Interviewer: What is the target?

Designer: An Enterobacterales protein with a ParE-like toxin domain, possibly just that domain. The site comprises an exposed strand, a loop and an arginine-rich helix. Every structure here, and every verdict on binding, comes from computation rather than measurement.

Interviewer: The target sequence is MQLAEFRICQRATPSVVRKATRFIAAWQRGERIYKRLQTNGYIKIDIGPFWRLLSKDGGGHWHLMSHEAYNREIKK

The starting binder, a nanobody, is DVQLVESGGGLVQPGGSLRLSCAASGRTSSIYMTGWFRQAPGKAREFVVAILGDIVIKDAVSLEGRFTISRDNAKNTVYLQINSLRPEDTAVYYCASAREDSDDDDSGFWGFDYWGQGTLVTVSS

Predicted structure:
Amino acid sequence: MQLAEFRICQRATPSVVRKATRFIAAWQRGERIYKRLQTNGYIKIDIGPFWRLLSKDGGGHWHLMSHEAYNREIKK
Amino acid sequence: DVQLVESGGGLVQPGGSLRLSCAASGRTSSIYMTGWFRQAPGKAREFVVAILGDIVIKDAVSLEGRFTISRDNAKNTVYLQINSLRPEDTAVYYCASAREDSDDDDSGFWGFDYWGQGTLVTVSS
């Protein structure tokens, strides 16, 4: 069984990365801190106004990215 | 508190492999994430890989999957398997761990609370 992965796809400050890891830990415990996108079924977590965690496979792989990169990614 | 001890470093030829170990002792039940960093001579310390529960944390500039993290909970030990070693992998490798409830922010190191003293890996042709 393949382990879930978290990737930093953009340069992020240590504070943002720390918040991201705490959200991932909460998600792993079963907390519903994410939102599901209706158009493609992806799940996301907002980290302030400028950063996003995105998973295209229901939490198997998470990618930390800027808000701008996220907007481009979800339009594909 | 928590003490981390790295081992397994040494001198290796390019293309070789090493397994580094990070043994944790003390109040280890509060640790939620353990990771590896490295610092080459004259360079800033950089993130290599970490494990958080069953999740592997990697950088976007990932090192081609040559670095594999694993954990043995019975031994309170985290491992770093390094394959296909290259001269540019020469560095001091540090184990670090973090508590989820810590409010301290360690800029540049993702808020890791505990650090080992490091183990030297030298890759020479």
């Amino acid at each position: 069984m393949q382990l879930a992965e978290f990737r930093i796809c953009q340069r992020a400050t240590p504070s943002v990365v720390r918040k991201a890891t705490r959200f991932i830990a909460a998600w792993q415990r079963g907390e519903r801190i994410y939102k599901r996108l209706q158009t493609n079924g992806y799940i996301k977590i907002d980290i302030g106004p400028f950063w996003r965690l995105l998973s295209k496979d229901g939490g198997g792989h998470w990618h930390l990215m800027s808000h701008e990169a996220y907007n481009r990614e979800i339009k594909k | 508190d928590v003490q981390l001890v790295e081992s397994g470093g040494g001198l290796v030829q390019p293309g070789g492999s090493l397994r580094l170990s990070c043994a944790a002792s003390g109040r280890t039940s509060s640790i939620y994430m353990t990771g590896w960093f490295r610092q080459a001579p004259g360079k800033a310390r950089e993130f290599v890989v970490a494990i958080l529960g069953d999740i592997v944390i990697k950088d976007a500039v990932s090192l081609e999957g040559r670095f594999t993290i694993s954990r043995d909970n019975a031994k309170n030990t985290v491992y770093l398997q390094i394959n296909s070693l290259r001269p540019e992998d020469t560095a001091v490798y540090y184990c670090a761990s973090a508590r989820e409830d810590s409010d301290d922010d360690d800029s540049g190191f993702w808020g890791f609370d505990y650090w080992g003293q490091g183990t030297l890996v030298t890759v020479s042709s």

Both are numbered sequentially, with no antibody scheme. How do they meet?

Designer: The binder's CDR2 and adjoining framework pair backbone to backbone with the target's A4, F6 and I8. CDR1 rests on the helix, and CDR3 reaches both helix and loop.

Interviewer: I'll name swaps by binder position and their contacts by target residue. Round one is V56->I/G111->V. V56 pairs with the strand and touches L3, while G111 in CDR3 grazes R18. Is binding more or less avid?

Designer: Far less, the prediction says, and no reliable pose emerges. Added bulk at either position may crowd the interface.

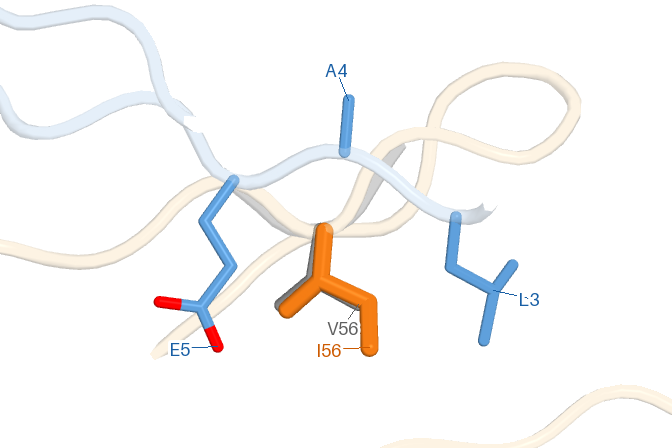
V56->I near the target's L3, A4 and E5, with old side chains gray, new ones orange and target residues blue. The close-ups each come from a single predicted structure, whose polar contacts are dashed; the text follows the consensus of the predictions, so the two can differ.

Interviewer: Does it bind better with D54->F/K58->V/G108->E? D54 touches L3, K58 forms a salt bridge with E5 but sits near R7, and G108 skims P14.

Designer: No, predicted binding is about the same, so the start remains the incumbent. F54's backbone hydrogen-bonds to Q28, and V58 keeps the strand pairing. Losing both attraction to E5 and repulsion from R7 may even out.

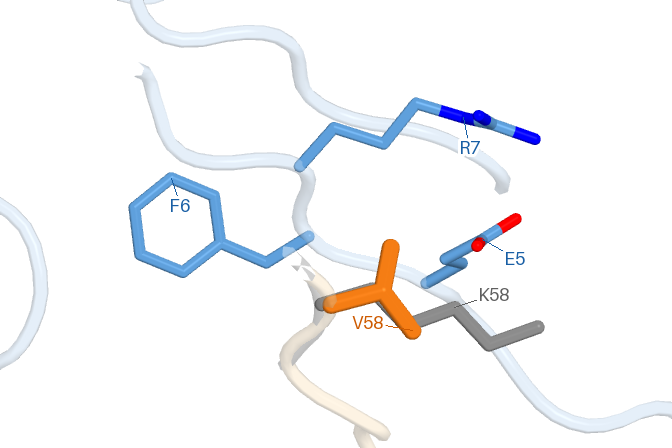
K58->V beside the target's E5, F6 and R7.

Interviewer: How does D54->M/V56->L affect the bound state? Both old residues lie against L3.

Designer: It is essentially unaltered in the model, and neither swap stays. M54 adds a backbone bond to A4, and L56 reaches E5 while still pairing. Backbone bonds can plausibly survive several side chains.

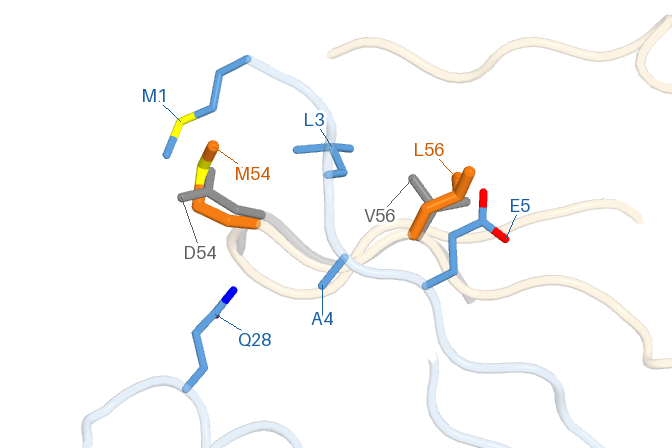
D54->M/V56->L near the target's L3, A4 and E5.

Interviewer: Which way does affinity move with D59->E/D103->S? D59 in CDR2 brushes R7 and I8, and D103 in CDR3 brushes R22.

Designer: Sharply upward, as predicted, giving a new incumbent. E59 makes a backbone hydrogen bond with R7, and S103 lies near P14. The pose shifts, bringing binder residue 55 onto F6 and T21 and moving Y32 onto R18. That reseating may matter more than either side chain.

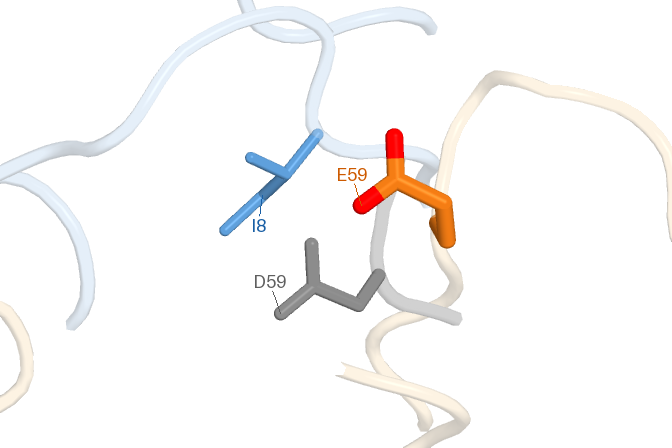
D59->E near the target's I8.

Interviewer: True or false: D54->L/E59->S boosts affinity. D54 now only grazes L3 and A4, and E59 has that bond to R7.

Designer: True, predicted affinity rises, and both are kept. L54 nestles against L3, while S59 loses the bond. The binder's L63 and W110 gain contacts with R7 and R11, so the benefit may be spread out.

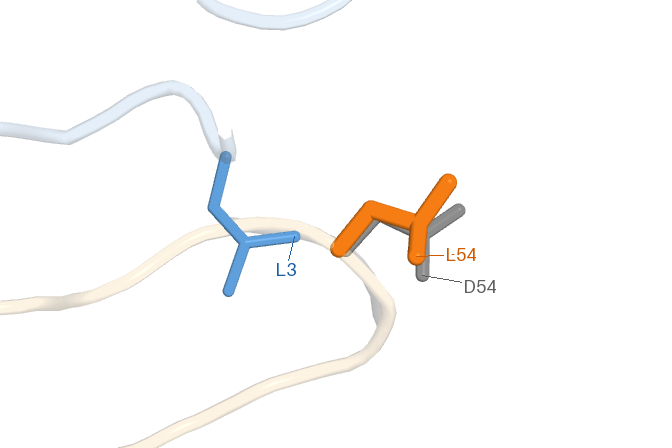
D54->L beside the target's L3.

Interviewer: Is binding more or less avid after Y32->R/L52->Y/S59->G? Y32 rests on R18, L52 rests on T21, and S59 lightly touches the strand.

Designer: Much less, in the model, which finds no dependable pose. Arginine facing R18 could repel, tyrosine could crowd the helix, and glycine could loosen CDR2.

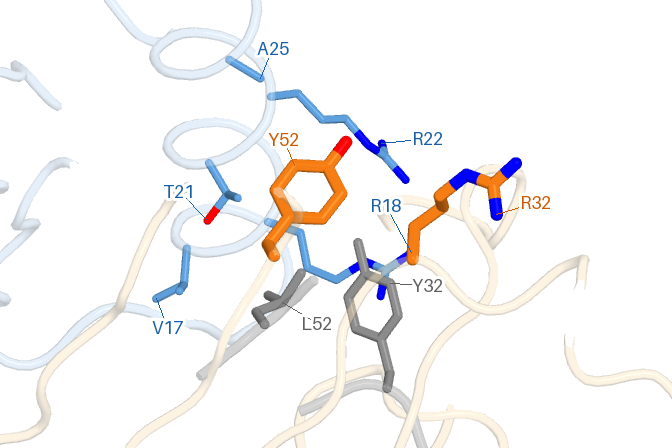
Y32->R/L52->Y by the target's R18, T21 and R22.

Interviewer: Does it bind better with S59->Y/S103->R? These serines barely reach the strand and P14, respectively.

Designer: No, it is predicted to be far worse. Y59 settles on I8, but the binder's F47 leaves I8 and its D104 leaves T13. Tyrosine may displace a neighbour, and R103 brings positive charge toward an already positive surface.

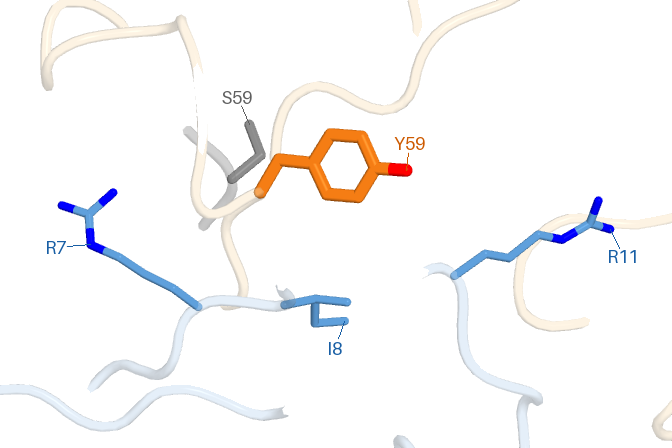
S59->Y near the target's R7, I8 and R11.

Interviewer: What does L52->G/L54->D/W110->Y do to the bound state? L52 contacts T21, L54 contacts L3, and W110 in CDR3 covers I8 and R11.

Designer: The modelled complex is stabilised, and all three carry forward. Y110 keeps both contacts, while G52 and D54 hardly touch the target. The binder's Y32 regains a hydrogen bond to T21, and its M33 meets V17. Perhaps trimming side chains lets CDR1 settle against the helix.

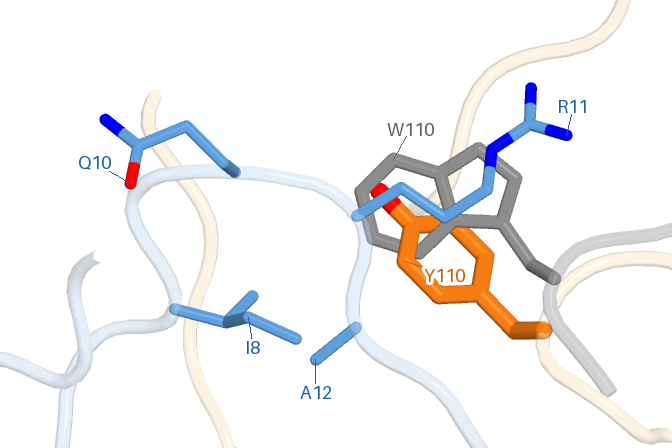
W110->Y beside the target's I8, R11 and A12.

Interviewer: Where does affinity go with Y32->E/Y110->L? Y32 holds R18 and T21, and Y110 holds I8 and R11.

Designer: Steeply downward, by prediction, with no trustworthy pose. Glutamate might seem suited to R18, but it probably cannot replace the ring's packing. The two swaps aren't separated here.

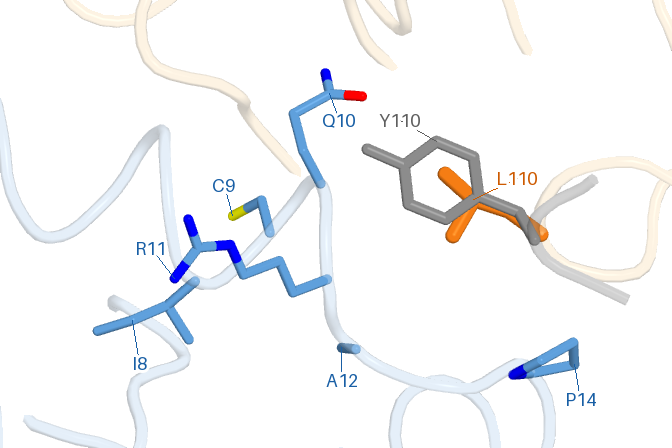
Y110->L near the target's I8, R11 and P14.

Interviewer: True or false: S59->P/F109->H/Y110->L raises affinity. S59 skims the strand, F109 leans on R11, and Y110 spans I8 and R11.

Designer: False, computed affinity stays level and the incumbent stands. P59 makes a backbone bond with R7, H109 has little contact, and L110 packs against I8 and V17. Leucine can apparently serve here, which casts suspicion on Y32->E in the previous round.

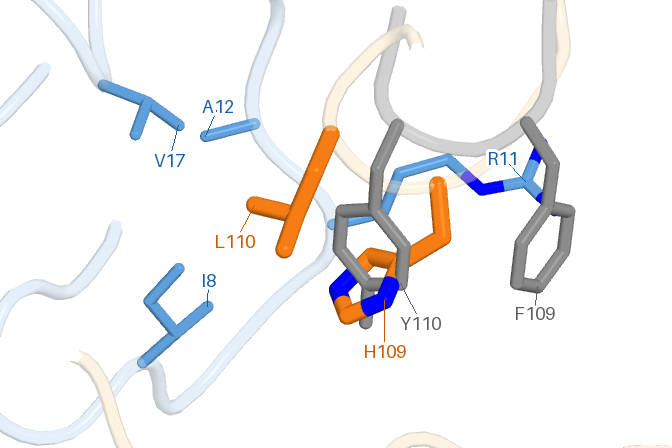
F109->H/Y110->L near the target's I8, R11 and V17.

Interviewer: More or less avid after I51->Q/D54->I? In CDR2, I51 presses on L3, and D54 grazes L3 and A4.

Designer: Apparently neither, so both are dropped. Q51 mostly lets go of L3, while I54 takes up M1 and L3 and bonds to A4's backbone. The prediction may reflect one hydrophobic contact traded for another.

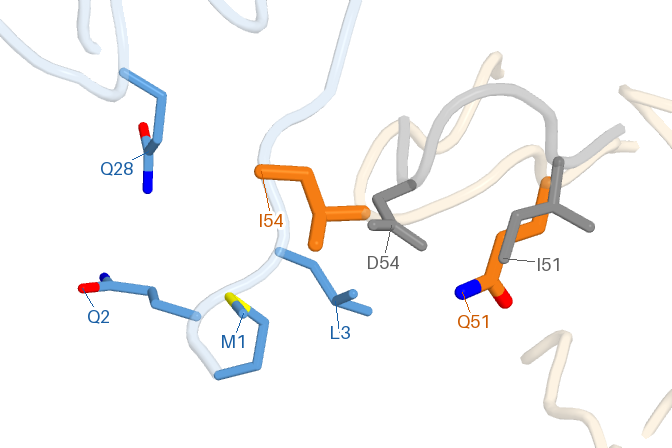
I51->Q/D54->I near the target's M1 and L3.

Interviewer: Does it bind better with S103->T/D104->F? S103 skims P14, and D104 touches T13 and hydrogen-bonds to S15's side chain and backbone.

Designer: No, far worse in the model. Both new residues meet A12, but the S15 bonds vanish. Aspartate suits the free backbone amides at the start of a helix, a role phenylalanine presumably cannot fill.

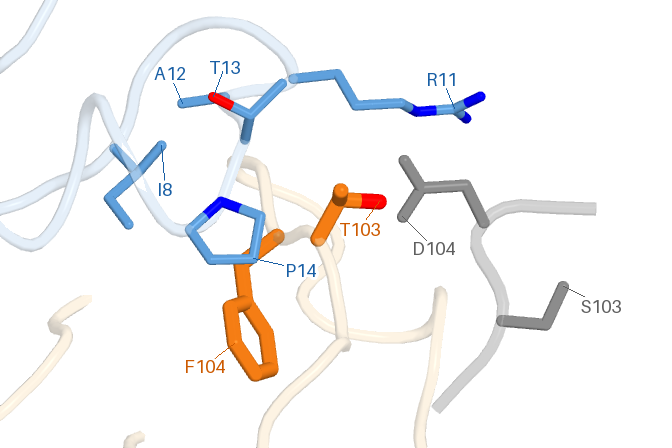
S103->T/D104->F near the target's A12, T13 and P14, with the old binder laid onto the new pose.

Interviewer: How does M33->K/V56->A affect the bound state? M33 rests on V17, and V56 lies over L3 and E5 while pairing with the strand.

Designer: It is predicted to be destabilised. A56 keeps those contacts, but K33 barely reaches V17. A charged tip is probably a poor partner for valine, though alanine's smaller surface may also cost something.

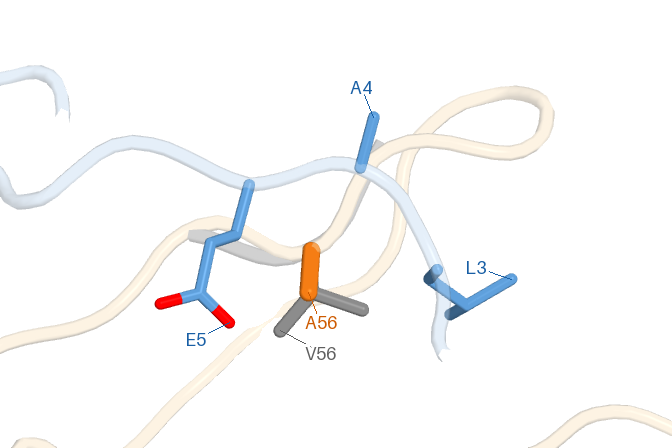
V56->A beside the target's L3, A4 and E5.

Interviewer: Which way does affinity move with I55->R/I57->L? I55 sits among A4, F6, T21, I24 and A25, and I57 covers F6 and I8.

Designer: Far downward in the prediction, with no credible pose. Arginine would put a long, charged group into a largely hydrophobic pocket, my main suspect, though leucine also favors strands less than isoleucine does.

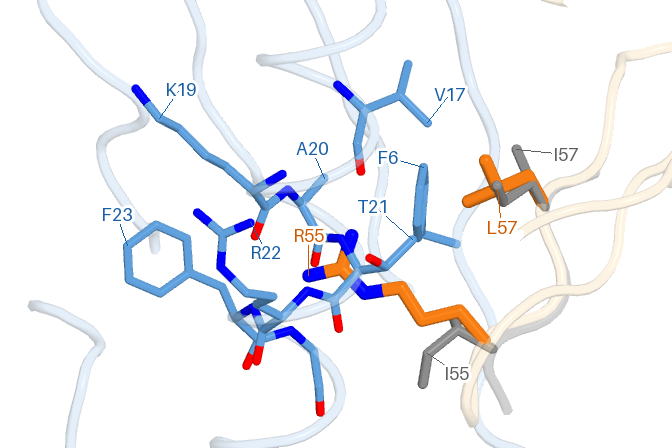
I55->R/I57->L near the target's F6, T21 and I24, with the variant laid onto the earlier pose.

Interviewer: True or false: I55->Y/D104->F/F109->L boosts affinity. The old residues engage that pocket, S15 and R11, respectively.

Designer: False, predicted affinity falls heavily. The pose shifts, with Y55 touching F6, V17 and T21 but not I24 or A25. F104 again bonds to A12 instead of S15, L109 loses steady contact, and CDR1 sheds helix contacts. The ring may be too large for the pocket.

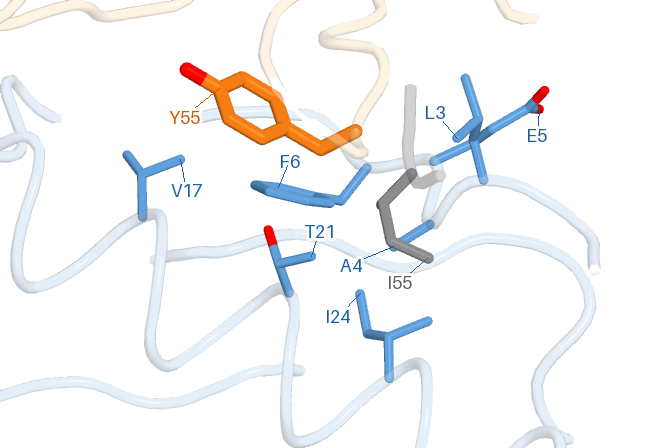
I55->Y near the target's F6, V17, T21 and I24.

Interviewer: More or less avid after V56->R/E100->Y? V56 touches L3 and E5, and E100 in CDR3 makes a backbone bond with R18.

Designer: Much less, as modelled. R56 still pairs with the strand but loses E5, despite their opposite charges. Y100 loses the R18 bond, and removing an acid near the helix's arginines may hurt too.

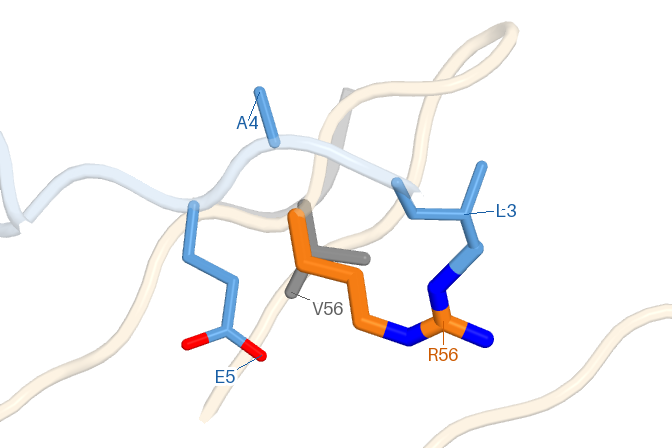
V56->R beside the target's L3, A4 and E5.

Interviewer: Does it bind better with I55->V/S59->E? I55 occupies the pocket, and S59 brushes R7 and I8.

Designer: Yes, better by prediction, and this becomes the incumbent. V55 keeps every pocket contact except A4, E59 restores the backbone bond with R7, and the binder's Y32 now bonds to R18's backbone. A smaller plug may seat the helix more snugly, but neither swap earns sole credit.

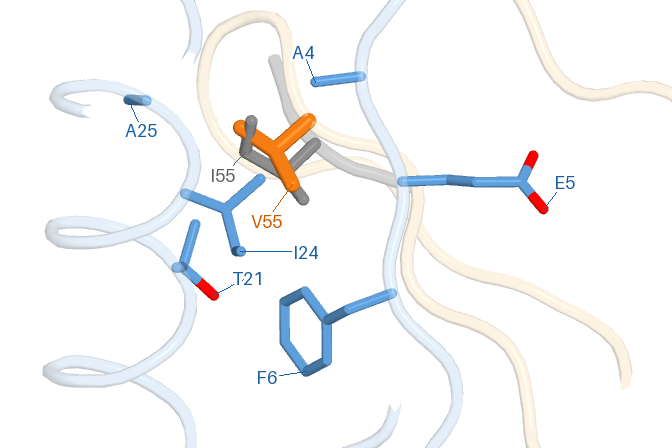
I55->V among the target's F6, T21, I24 and A25.

Interviewer: What does S102->L/S103->K do to the bound state? S102 hydrogen-bonds to R18 through backbone and side chain, and S103 grazes P14.

Designer: The modelled complex is strongly destabilised. L102 hardly meets R18, K103 finds no steady partner, and the binder's Y32 and E100 lose their R18 bonds too. The small hydroxyl probably helps organise that network, and lysine adds positive charge nearby.

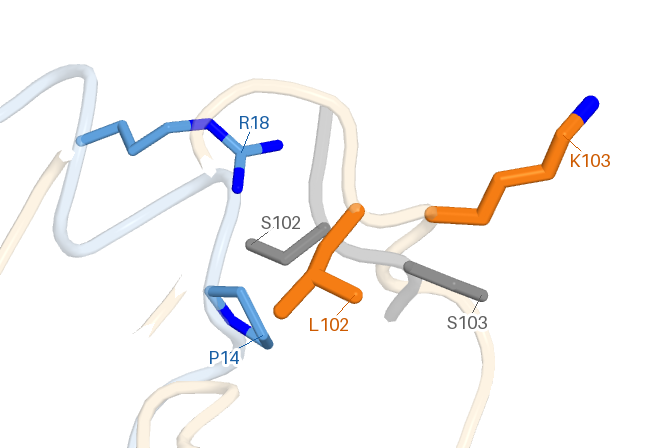
S102->L/S103->K near the target's P14 and R18.

Interviewer: Where does affinity go with D104->I/F109->Y? D104 touches T13 and P14 and bonds to S15, while F109 lies on R11.

Designer: Downward, the model says. I104 keeps only T13, and Y109 has no steady contact. Losing the S15 bonds is again a likely cause.

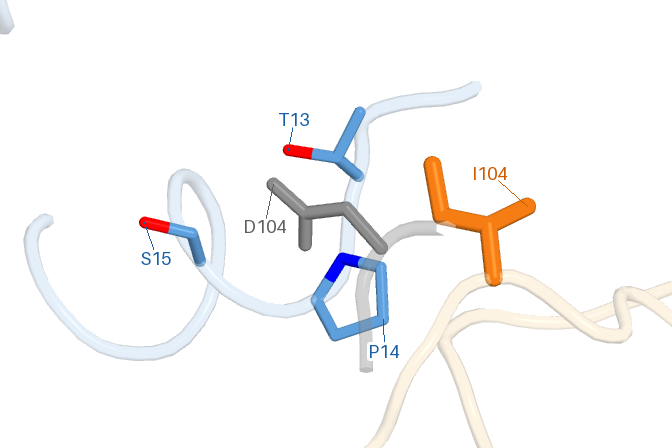
D104->I near the target's T13, P14 and S15.

Interviewer: Which design comes out best?

Designer: The one from round seventeen, carrying L52->G/I55->V/D59->E/D103->S/W110->Y. It has a confidently modelled interface and is predicted to bind far better than the start.

Its sequence is DVQLVESGGGLVQPGGSLRLSCAASGRTSSIYMTGWFRQAPGKAREFVVAIGGDVVIKEAVSLEGRFTISRDNAKNTVYLQINSLRPEDTAVYYCASAREDSSDDDSGFYGFDYWGQGTLVTVSS

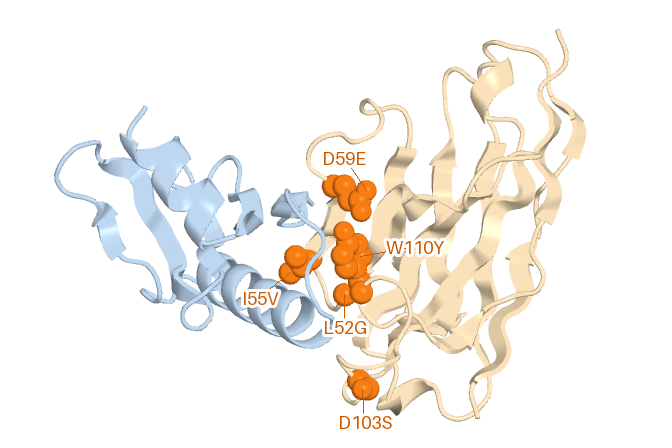
The final complex, target pale blue and binder pale orange, with side chains that differ from the start as orange spheres.

Interviewer: So what does this target want?

Designer: The predictions favor backbone pairing from binder positions 56, 58 and 60 to the target's A4, F6 and I8, with valine or leucine at 56 and isoleucine at 57. Position 55 wants a compact hydrophobe between strand and helix. Tyrosine at 32 and methionine at 33 suit the helix face, with room left at 52. E100 and S102 hold the target's R18, D104 holds its S15, and a ring or leucine at 110 covers its I8. Positions 54 and 59 accept several side chains.

Since swaps always came in groups, the warnings are inferences. The predictions disfavor charge at 32 or 33, bulk at 55, positive residues at 103, and hydrophobes in place of the hydrogen-bonding side chains at 102 and 104.